Q: The target is a putative pre-16S rRNA nuclease from Gammaproteobacteria: MSGTYLGFDYGDQRTGVAVGDDITGQARALTTIATGDWAALDRLLQQWRPAALIVGLPLDEDGNEQRITHAARAFAQDLRARQSAPVHEADERYSSRAADDVLRNARASGQMTRRVRKGDRDSHAAQVILAQWLGGA

The starting antibody Fv, numbered sequentially along its heavy (H:) and light (L:) chains, is: VH: EVQLVQSGAEVKKPGSSVKVSCKASGGTFRNLVISWVRQAPGQGLEWMGVITPILGNTNYAQKFQGRVTITADESTSTAYMELSSLRSEDTAVYYCARKDFGGTWYQYWGQGTLVTVSS VL: NFMLTQPHSVSESPGKTVTISCTRSSGSIGSNKVQWYQQRPGSAPTTVIYEDNKRPSGVPDRFSGSIDSSSNSASLTISGLKTEDEADYYCQSREGRKGVEVFGGGTKLTVL

The two are predicted to dock like this:
Amino acid sequence: MSGTYLGFDYGDQRTGVAVGDDITGQARALTTIATGDWAALDRLLQQWRPAALIVGLPLDEDGNEQRITHAARAFAQDLRARQSAPVHEADERYSSRAADDVLRNARASGQMTRRVRKGDRDSHAAQVILAQWLGGA
Amino acid sequence: EVQLVQSGAEVKKPGSSVKVSCKASGGTFRNLVISWVRQAPGQGLEWMGVITPILGNTNYAQKFQGRVTITADESTSTAYMELSSLRSEDTAVYYCARKDFGGTWYQYWGQGTLVTVSS
Amino acid sequence: NFMLTQPHSVSESPGKTVTISCTRSSGSIGSNKVQWYQQRPGSAPTTVIYEDNKRPSGVPDRFSGSIDSSSNSASLTISGLKTEDEADYYCQSREGRKGVEVFGGGTKLTVL
Repeated sequence: MSGTYLGFDYGDQRTGVAVGDDITGQARALTTIATGDWAALDRLLQQWRPAALIVGLPLDEDGNEQRITHAARAFAQDLRARQSAPVHEADERYSSRAADDVLRNARASGQMTRRVRKGDRDSHAAQVILAQWLGGA
Repeated sequence: EVQLVQSGAEVKKPGSSVKVSCKASGGTFRNLVISWVRQAPGQGLEWMGVITPILGNTNYAQKFQGRVTITADESTSTAYMELSSLRSEDTAVYYCARKDFGGTWYQYWGQGTLVTVSS
Repeated sequence: NFMLTQPHSVSESPGKTVTISCTRSSGSIGSNKVQWYQQRPGSAPTTVIYEDNKRPSGVPDRFSGSIDSSSNSASLTISGLKTEDEADYYCQSREGRKGVEVFGGGTKLTVL
């Protein structure tokens, strides 16, 4: 099914958000919201009406769950409760390093001309999570 | 009335570029998906790439990566396909085709634009 | 990416039935929906079947589509052939969420 997708890089203080589509198979960084800001999240859900939501699972290097992993799963369950689109959980062990590479490439190519801000890494980590999920389907 | 109207035929020299336009009417342009498909004389349909104006995302067939650029201008409801470093093998009719975002098939096609590449 | 293979040409007499095959080279034919386009000489393609077996409004019910998982193929069947059915026919599908559209090589239908 063709549609729009939201990807999330959950963190204790901030949650990175990306948007993508299965028409092009591409994702882009969208924004970063304060973790727990459900009003902001509901506005994104209303605006984009995603066909599915993808939540990154921050596993450790060995693939084991950590406290933040459990918090990310709780966030995924909260999403399931608030709306009807499927919520998928995705391994994000490499997403932060890949997000730094995406930011460097975007600035080098002129795709991003402004200075890198604190939230840019979180939203670009979400972009990597979503892009990997679209590519692995 | 839903229509896709393409720019007119072009004759180009090898090594040059061509930019074909595709003006969409009917519906909300932002919500469309527009693909470009070409057809060499006597040959089949060959997909070149796609744009989603709502996201501004593109994807291109590997064969055309690096030579094709697809863009959209929401203010004029027009999509563009630019093909660079033209060769005689690029002689073809170039079609734009559209579907709604979330749809499965290209219901509407432009009339086609003949691009002839010759010295 | 996968390929969609069609016979180069088929022919049949008016009133008869023809089936055009579309075989997927890798991955399952059922993983994505298949479309069929008709193209008459000098004209842009038009859709005769979408989502495996559905007809757009205005397409006669003598056009039908099917999927055969065992041969990894889709088929377009045209019954009660008419001379106006003489055209090129293309199947089309896509590869998952990767954003790639794939057209079959096309089949020239001759109605003798």

A: All structures and outcomes here are computed predictions, untested by experiment.

Q: What do H:Val33→Glu and L:Lys98→Leu do?

A: The modelled interaction gets much weaker. H:Val33 originally rests against target Ile23, while L:Lys98 only grazes the target. A charge beside that hydrophobic residue may be costly, but the candidate has no reliable pose to check.

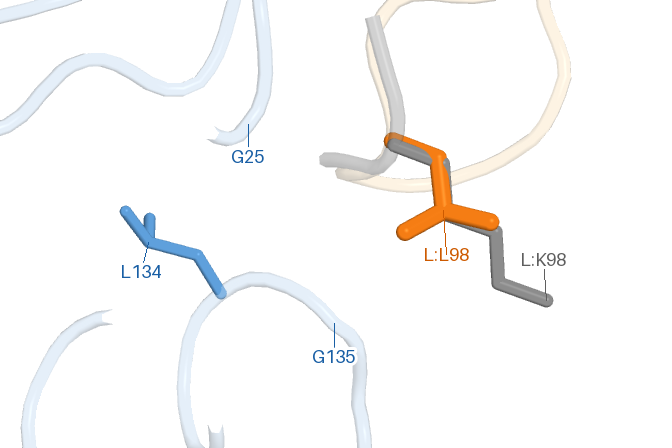
L:Lys98→Leu near target Gly25, Leu134 and Gly135, with the old side chain gray, the new orange and target residues blue. The close-ups each come from a single predicted structure, whose polar contacts are dashed; only those that persist from model to model count as bonds in the text.

Q: And H:Val50→Lys, L:Arg97→Ser and L:Lys98→Ala?

A: They are predicted to destabilize the complex greatly. In the starting design, H:Val50 meets target Thr24, and L:Arg97 lies against target Asp22, Trp133, Leu134 and Ala137. Disturbing either patch could hurt, though the new contacts are uncertain.

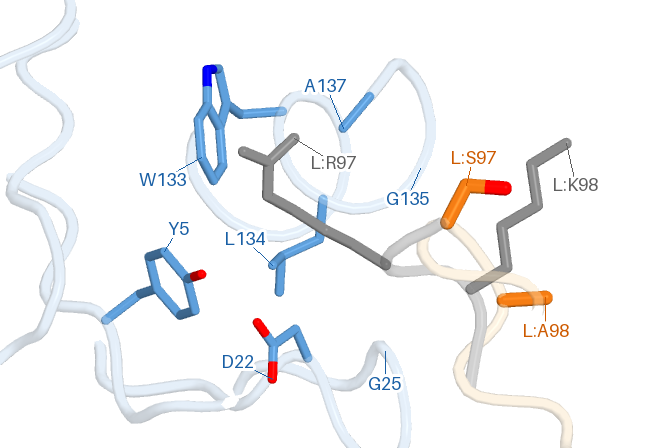
L:Arg97→Ser and L:Lys98→Ala, overlaid on the earlier pose, near target Asp22, Trp133 and Leu134.

Q: What about H:Leu55→Asn with L:Lys98→Ser?

A: The modelled interface deteriorates sharply, leaving no dependable pose. H:Leu55 nestles against target Val19, Gly20, Asp21 and Trp48, a partly hydrophobic patch that may suit polar asparagine poorly.

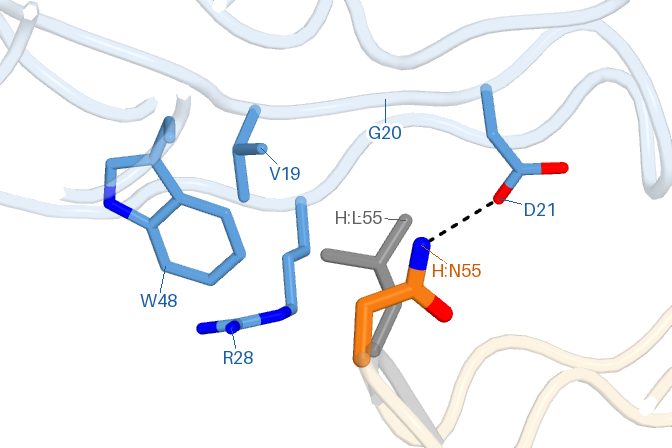
H:Leu55→Asn beside target Val19, Asp21 and Trp48.

Q: How do H:Ile54→Pro, H:Asn57→Leu and H:Lys99→Arg fare?

A: The modelled interaction gets stronger, and this candidate becomes the incumbent. In CDR-H2, H:Leu57 gives up asparagine's hydrogen bond to target Asp21 but extends its packing from target Thr24 and Gln26 to Gly20, Ala27 and Arg28. H:Thr52 now sits against target Asp21, while H:Leu55 leaves target Val19 and Trp48. Broader coverage of the target's strands plausibly helps, although the other two changes, which make little or no contact, may contribute.

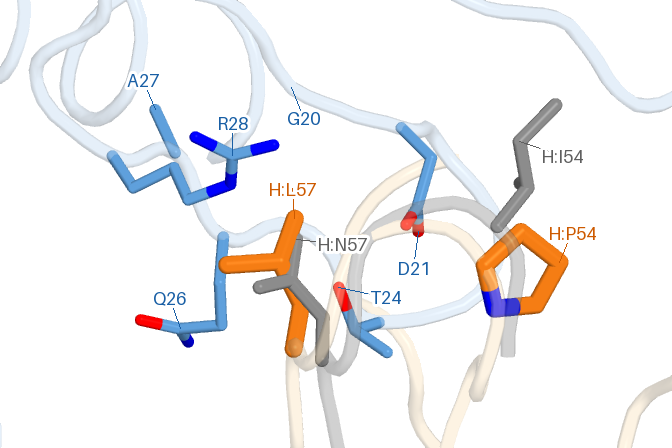
H:Asn57→Leu and H:Ile54→Pro with target Asp21, Gln26 and Arg28.

Q: What follows from H:Thr52→Val, H:Leu57→Asn and L:Asp52→Asn?

A: A large predicted destabilization, with no trustworthy pose. Valine cannot make the incumbent's hydrogen bond from H:Thr52 to target Asp21, and H:Leu57's broad packing is probably lost too. L:Asp52 has no lasting target contact.

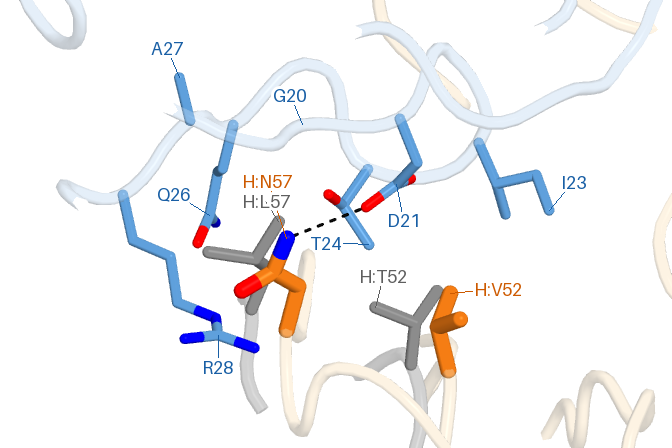
H:Leu57→Asn and H:Thr52→Val with target Asp21, Thr24 and Gln26.

Q: And H:Arg99→Lys with L:Gly99→Ile?

A: The modelled interface deteriorates. L:Ile99 settles against target Ile23, which H:Arg99 brushes but H:Lys99 does not steadily reach. Contacts disappear between H:Val50 and target Thr24, H:Asn59 and target Gln26, and L:Arg97 and target Asp22. Bulk in place of glycine may displace these neighbours.

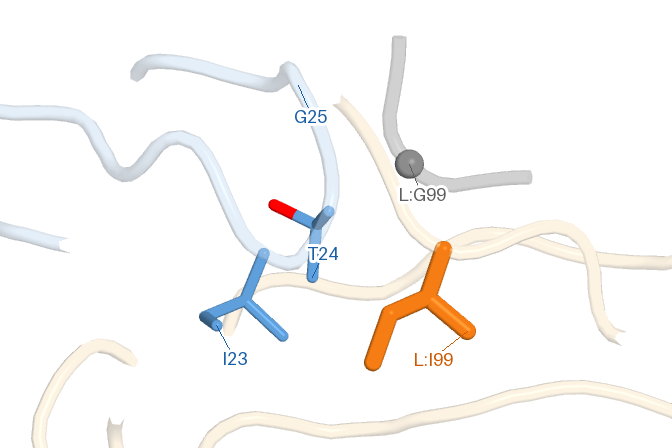
L:Gly99→Ile beside target Ile23, Thr24 and Gly25.

Q: What happens with H:Leu55→Val and L:Asp52→Asn?

A: The pair is predicted to stabilize the complex, and both carry forward. H:Val55 trades packing at target Gly20 and Asp21 for Val19, keeping the backbone hydrogen bond to target Arg28. H:Thr52 gains contact with target Thr24, and H:Asn59 packs against target Gln26. The shorter side chain may let CDR-H2 settle better. L:Asn52 still makes no steady contact, but its contribution is not isolated.

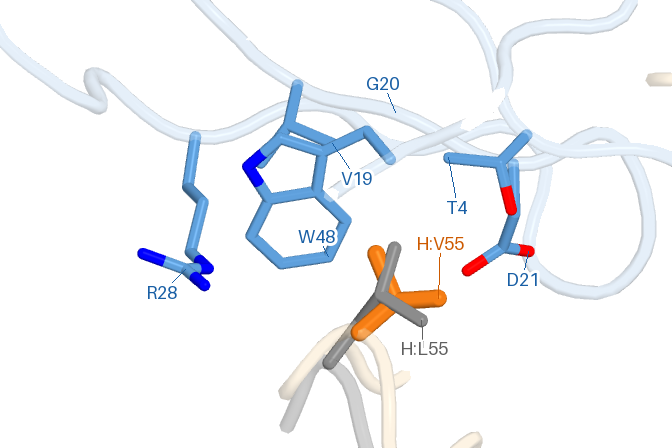
H:Leu55→Val near target Val19, Asp21 and Arg28.

Q: How about H:Thr52→Val, H:Val55→Leu and H:Phe101→Tyr?

A: The modelled interaction becomes far weaker. H:Val52 still touches target Ile23 and Thr24 but loses both packing and the hydrogen bond at Asp21. In CDR-H3, H:Tyr101 hydrogen-bonds to target Thr4 and the Gly3 backbone but leaves Ser2 and Asp21. H:Leu55 exchanges target Val19 for Asp21 and Trp48. The new contacts apparently cannot offset the losses.

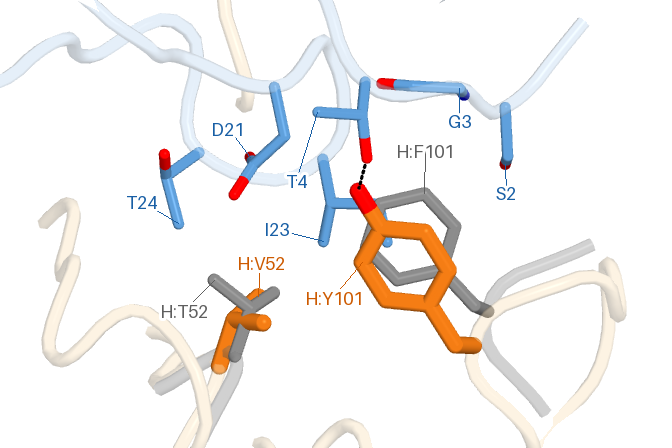
H:Phe101→Tyr and H:Thr52→Val with target Gly3, Thr4 and Asp21.

Q: And H:Asn31→Asp, H:Val55→Leu and H:Phe101→Tyr?

A: These are predicted to destabilize the complex. H:Leu55 adds target Gly20, Asp21 and Trp48, while H:Tyr101 trades target Ser2 and Asp21 for a hydrogen bond to Thr4. H:Asn59 stops packing against target Gln26, and H:Asp31 stays clear of the target. Extra contacts at one position need not benefit the whole.

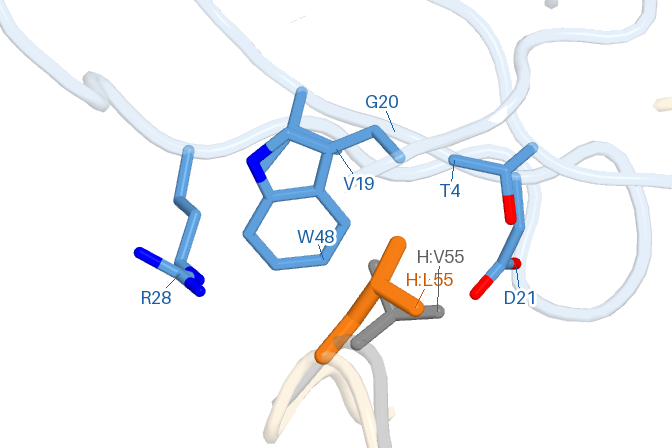
H:Val55→Leu near target Val19, Gly20 and Trp48.

Q: What about just H:Thr52→Val and H:Phe101→Tyr?

A: The modelled interface deteriorates severely. Both residues lose target Asp21, although tyrosine hydrogen-bonds to target Thr4. Valine resembles threonine in shape but lacks its hydroxyl. The milder setback in the previous candidate, which retains H:Thr52, suggests that this group matters.

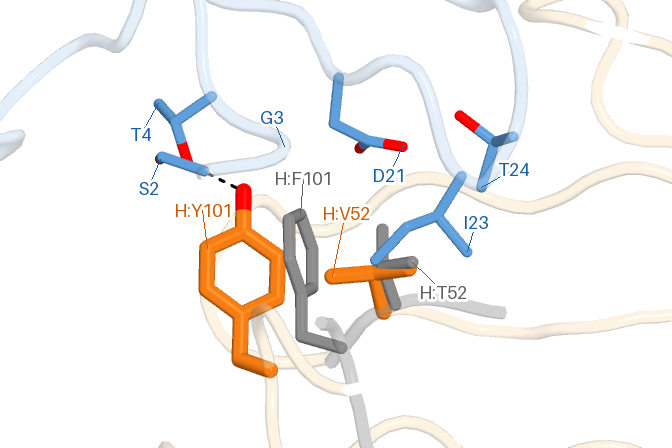
H:Phe101→Tyr and H:Thr52→Val beside target Thr4, Asp21 and Ile23.

Q: What comes of H:Val55→Leu, H:Leu57→Asn and H:Arg99→Lys?

A: A much weaker modelled interaction. H:Asn57 hydrogen-bonds to target Asp21 and the Gln26 backbone but abandons Gly20, Ala27 and Arg28. H:Leu55 reaches more widely, yet H:Thr52 and H:Asn59 lose some packing and H:Lys99 lacks arginine's faint contacts. The added hydrogen bonds may scarcely repay the cost of removing asparagine from water.

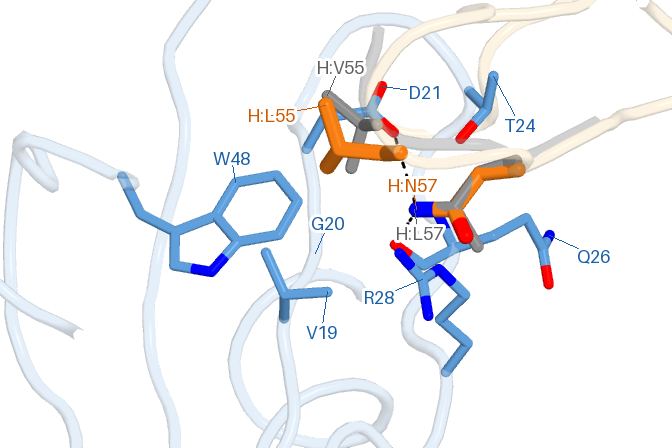
H:Leu57→Asn and H:Val55→Leu with target Asp21, Gln26 and Trp48.

Q: And H:Phe101→Tyr with H:Gly102→Asp?

A: Predicted stability is essentially unchanged, so the incumbent stays. H:Tyr101 loses target Ser2 and hydrogen-bonds to Thr4, this time retaining Gly3, Asp21 and Ile23. H:Asp102, like the glycine, only skims the target's N-terminus. Tyrosine therefore seems tolerable in this setting.

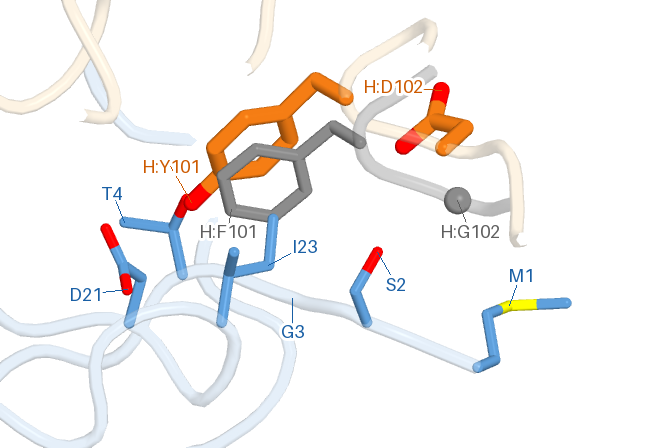
H:Phe101→Tyr and H:Gly102→Asp near target Ser2, Thr4 and Ile23.

Q: What do H:Pro54→Glu and H:Thr58→Asp do?

A: The modelled interface improves, and both changes join the incumbent. Like the residues they replace, H:Glu54 only brushes target Trp48, and H:Asp58 target Thr24 and Gln26. Both add negative charge at the rim, but the contacts do not explain the gain.

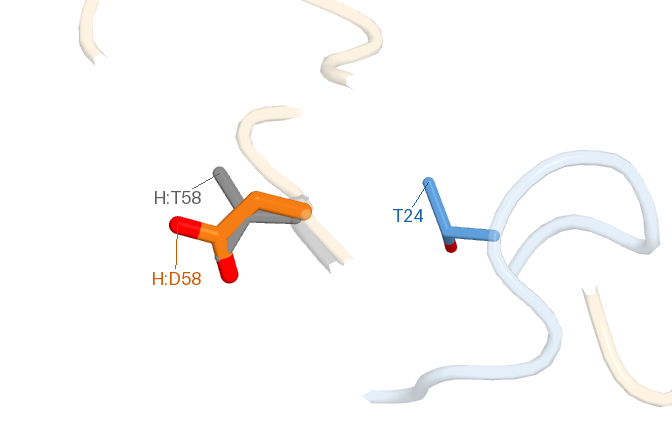
H:Thr58→Asp beside target Thr24.

Q: How do H:Thr52→Leu, H:Asp58→Asn and L:Arg94→Met fare?

A: They are predicted to destabilize the complex heavily, and no clear pose emerges. Leucine cannot reproduce H:Thr52's hydrogen bond to target Asp21, nor methionine those from L:Arg94 in CDR-L3 to the backbone of target Asp22 and Ile23. Either loss could matter, as could removing H:Asp58's peripheral charge.

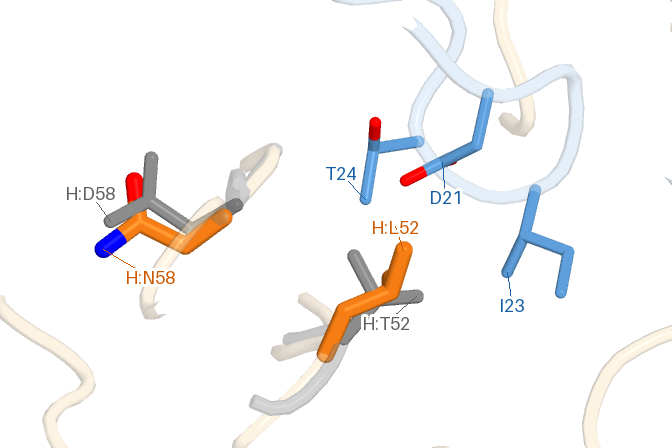
H:Thr52→Leu and H:Asp58→Asn, overlaid on the earlier pose, near target Asp21, Ile23 and Thr24.

Q: And H:Glu54→Ile, H:Leu57→Asn and H:Asp58→Thr?

A: The modelled interaction gets far weaker. H:Asn57 again trades broad packing for hydrogen bonds to target Asp21 and Gln26, while H:Ile54 and H:Thr58 remain peripheral. H:Val55 gains target Gly20 and Asp21, but L:Arg97 loses target Leu134 and L:Lys98 loses target Gly135. Every return to H:Asn57 fares badly, suggesting a preference for leucine, though that change never comes alone.

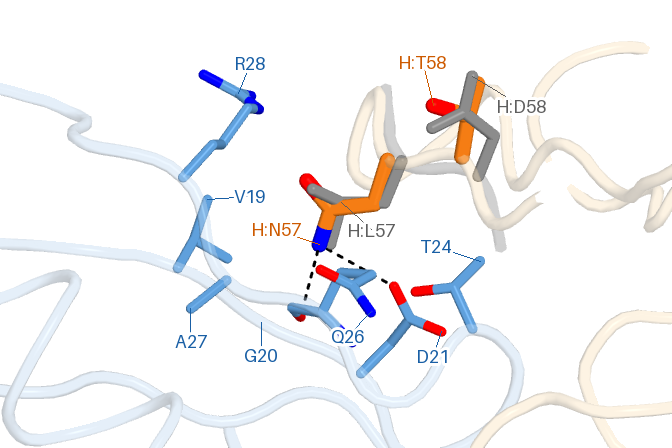
H:Leu57→Asn and H:Asp58→Thr with target Asp21, Thr24 and Gln26.

Q: Which design is best overall?

A: The incumbent carrying H:Ile54→Glu, H:Leu55→Val, H:Asn57→Leu, H:Thr58→Asp, H:Lys99→Arg and L:Asp52→Asn. Its modelled interaction is much stronger than the starting design's, and its interface is confidently predicted. Its sequence is: VH: EVQLVQSGAEVKKPGSSVKVSCKASGGTFRNLVISWVRQAPGQGLEWMGVITPEVGLDNYAQKFQGRVTITADESTSTAYMELSSLRSEDTAVYYCARRDFGGTWYQYWGQGTLVTVSS VL: NFMLTQPHSVSESPGKTVTISCTRSSGSIGSNKVQWYQQRPGSAPTTVIYENNKRPSGVPDRFSGSIDSSSNSASLTISGLKTEDEADYYCQSREGRKGVEVFGGGTKLTVL

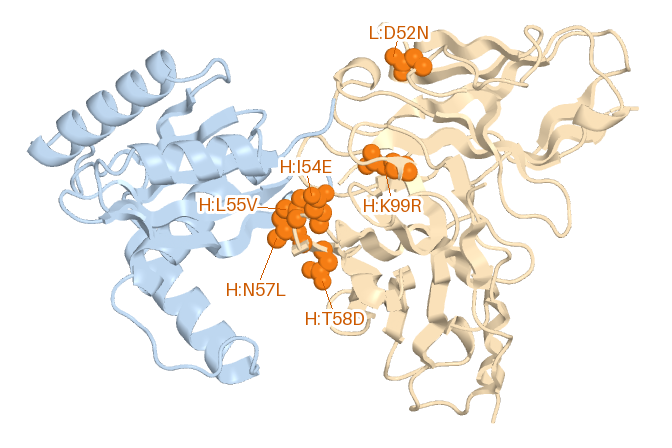
The final complex, with the target pale blue, the binder pale orange and side chains differing from the start as orange spheres.

Q: What does this target want from a binder?

A: The predictions favor a close fit around target Gly20 through Arg28, led by CDR-H2. That means a small hydroxyl-bearing side chain at H:Thr52 for target Asp21, hydrophobic H:Leu57 across the strands, and compact H:Val55 with its backbone hydrogen bond to target Arg28. Polar H:Asn59 hydrogen-bonds to target Thr24 and Gln26, and acidic H:Glu54 and H:Asp58 are favored as a pair.

They also favor keeping nonpolar H:Val33 and H:Val50 against target Ile23 and Thr24, an aromatic ring at H:Phe101, L:Arg94 on the target loop's backbone, and long L:Arg97 and L:Lys98 by the target's C-terminal helix.

With the caveat that every change comes in combination, the predictions argue against charging H:Val33 or H:Val50, removing H:Thr52's hydroxyl, replacing H:Val55 or H:Leu57 with asparagine, enlarging L:Gly99, or giving up either CDR-L3 arginine.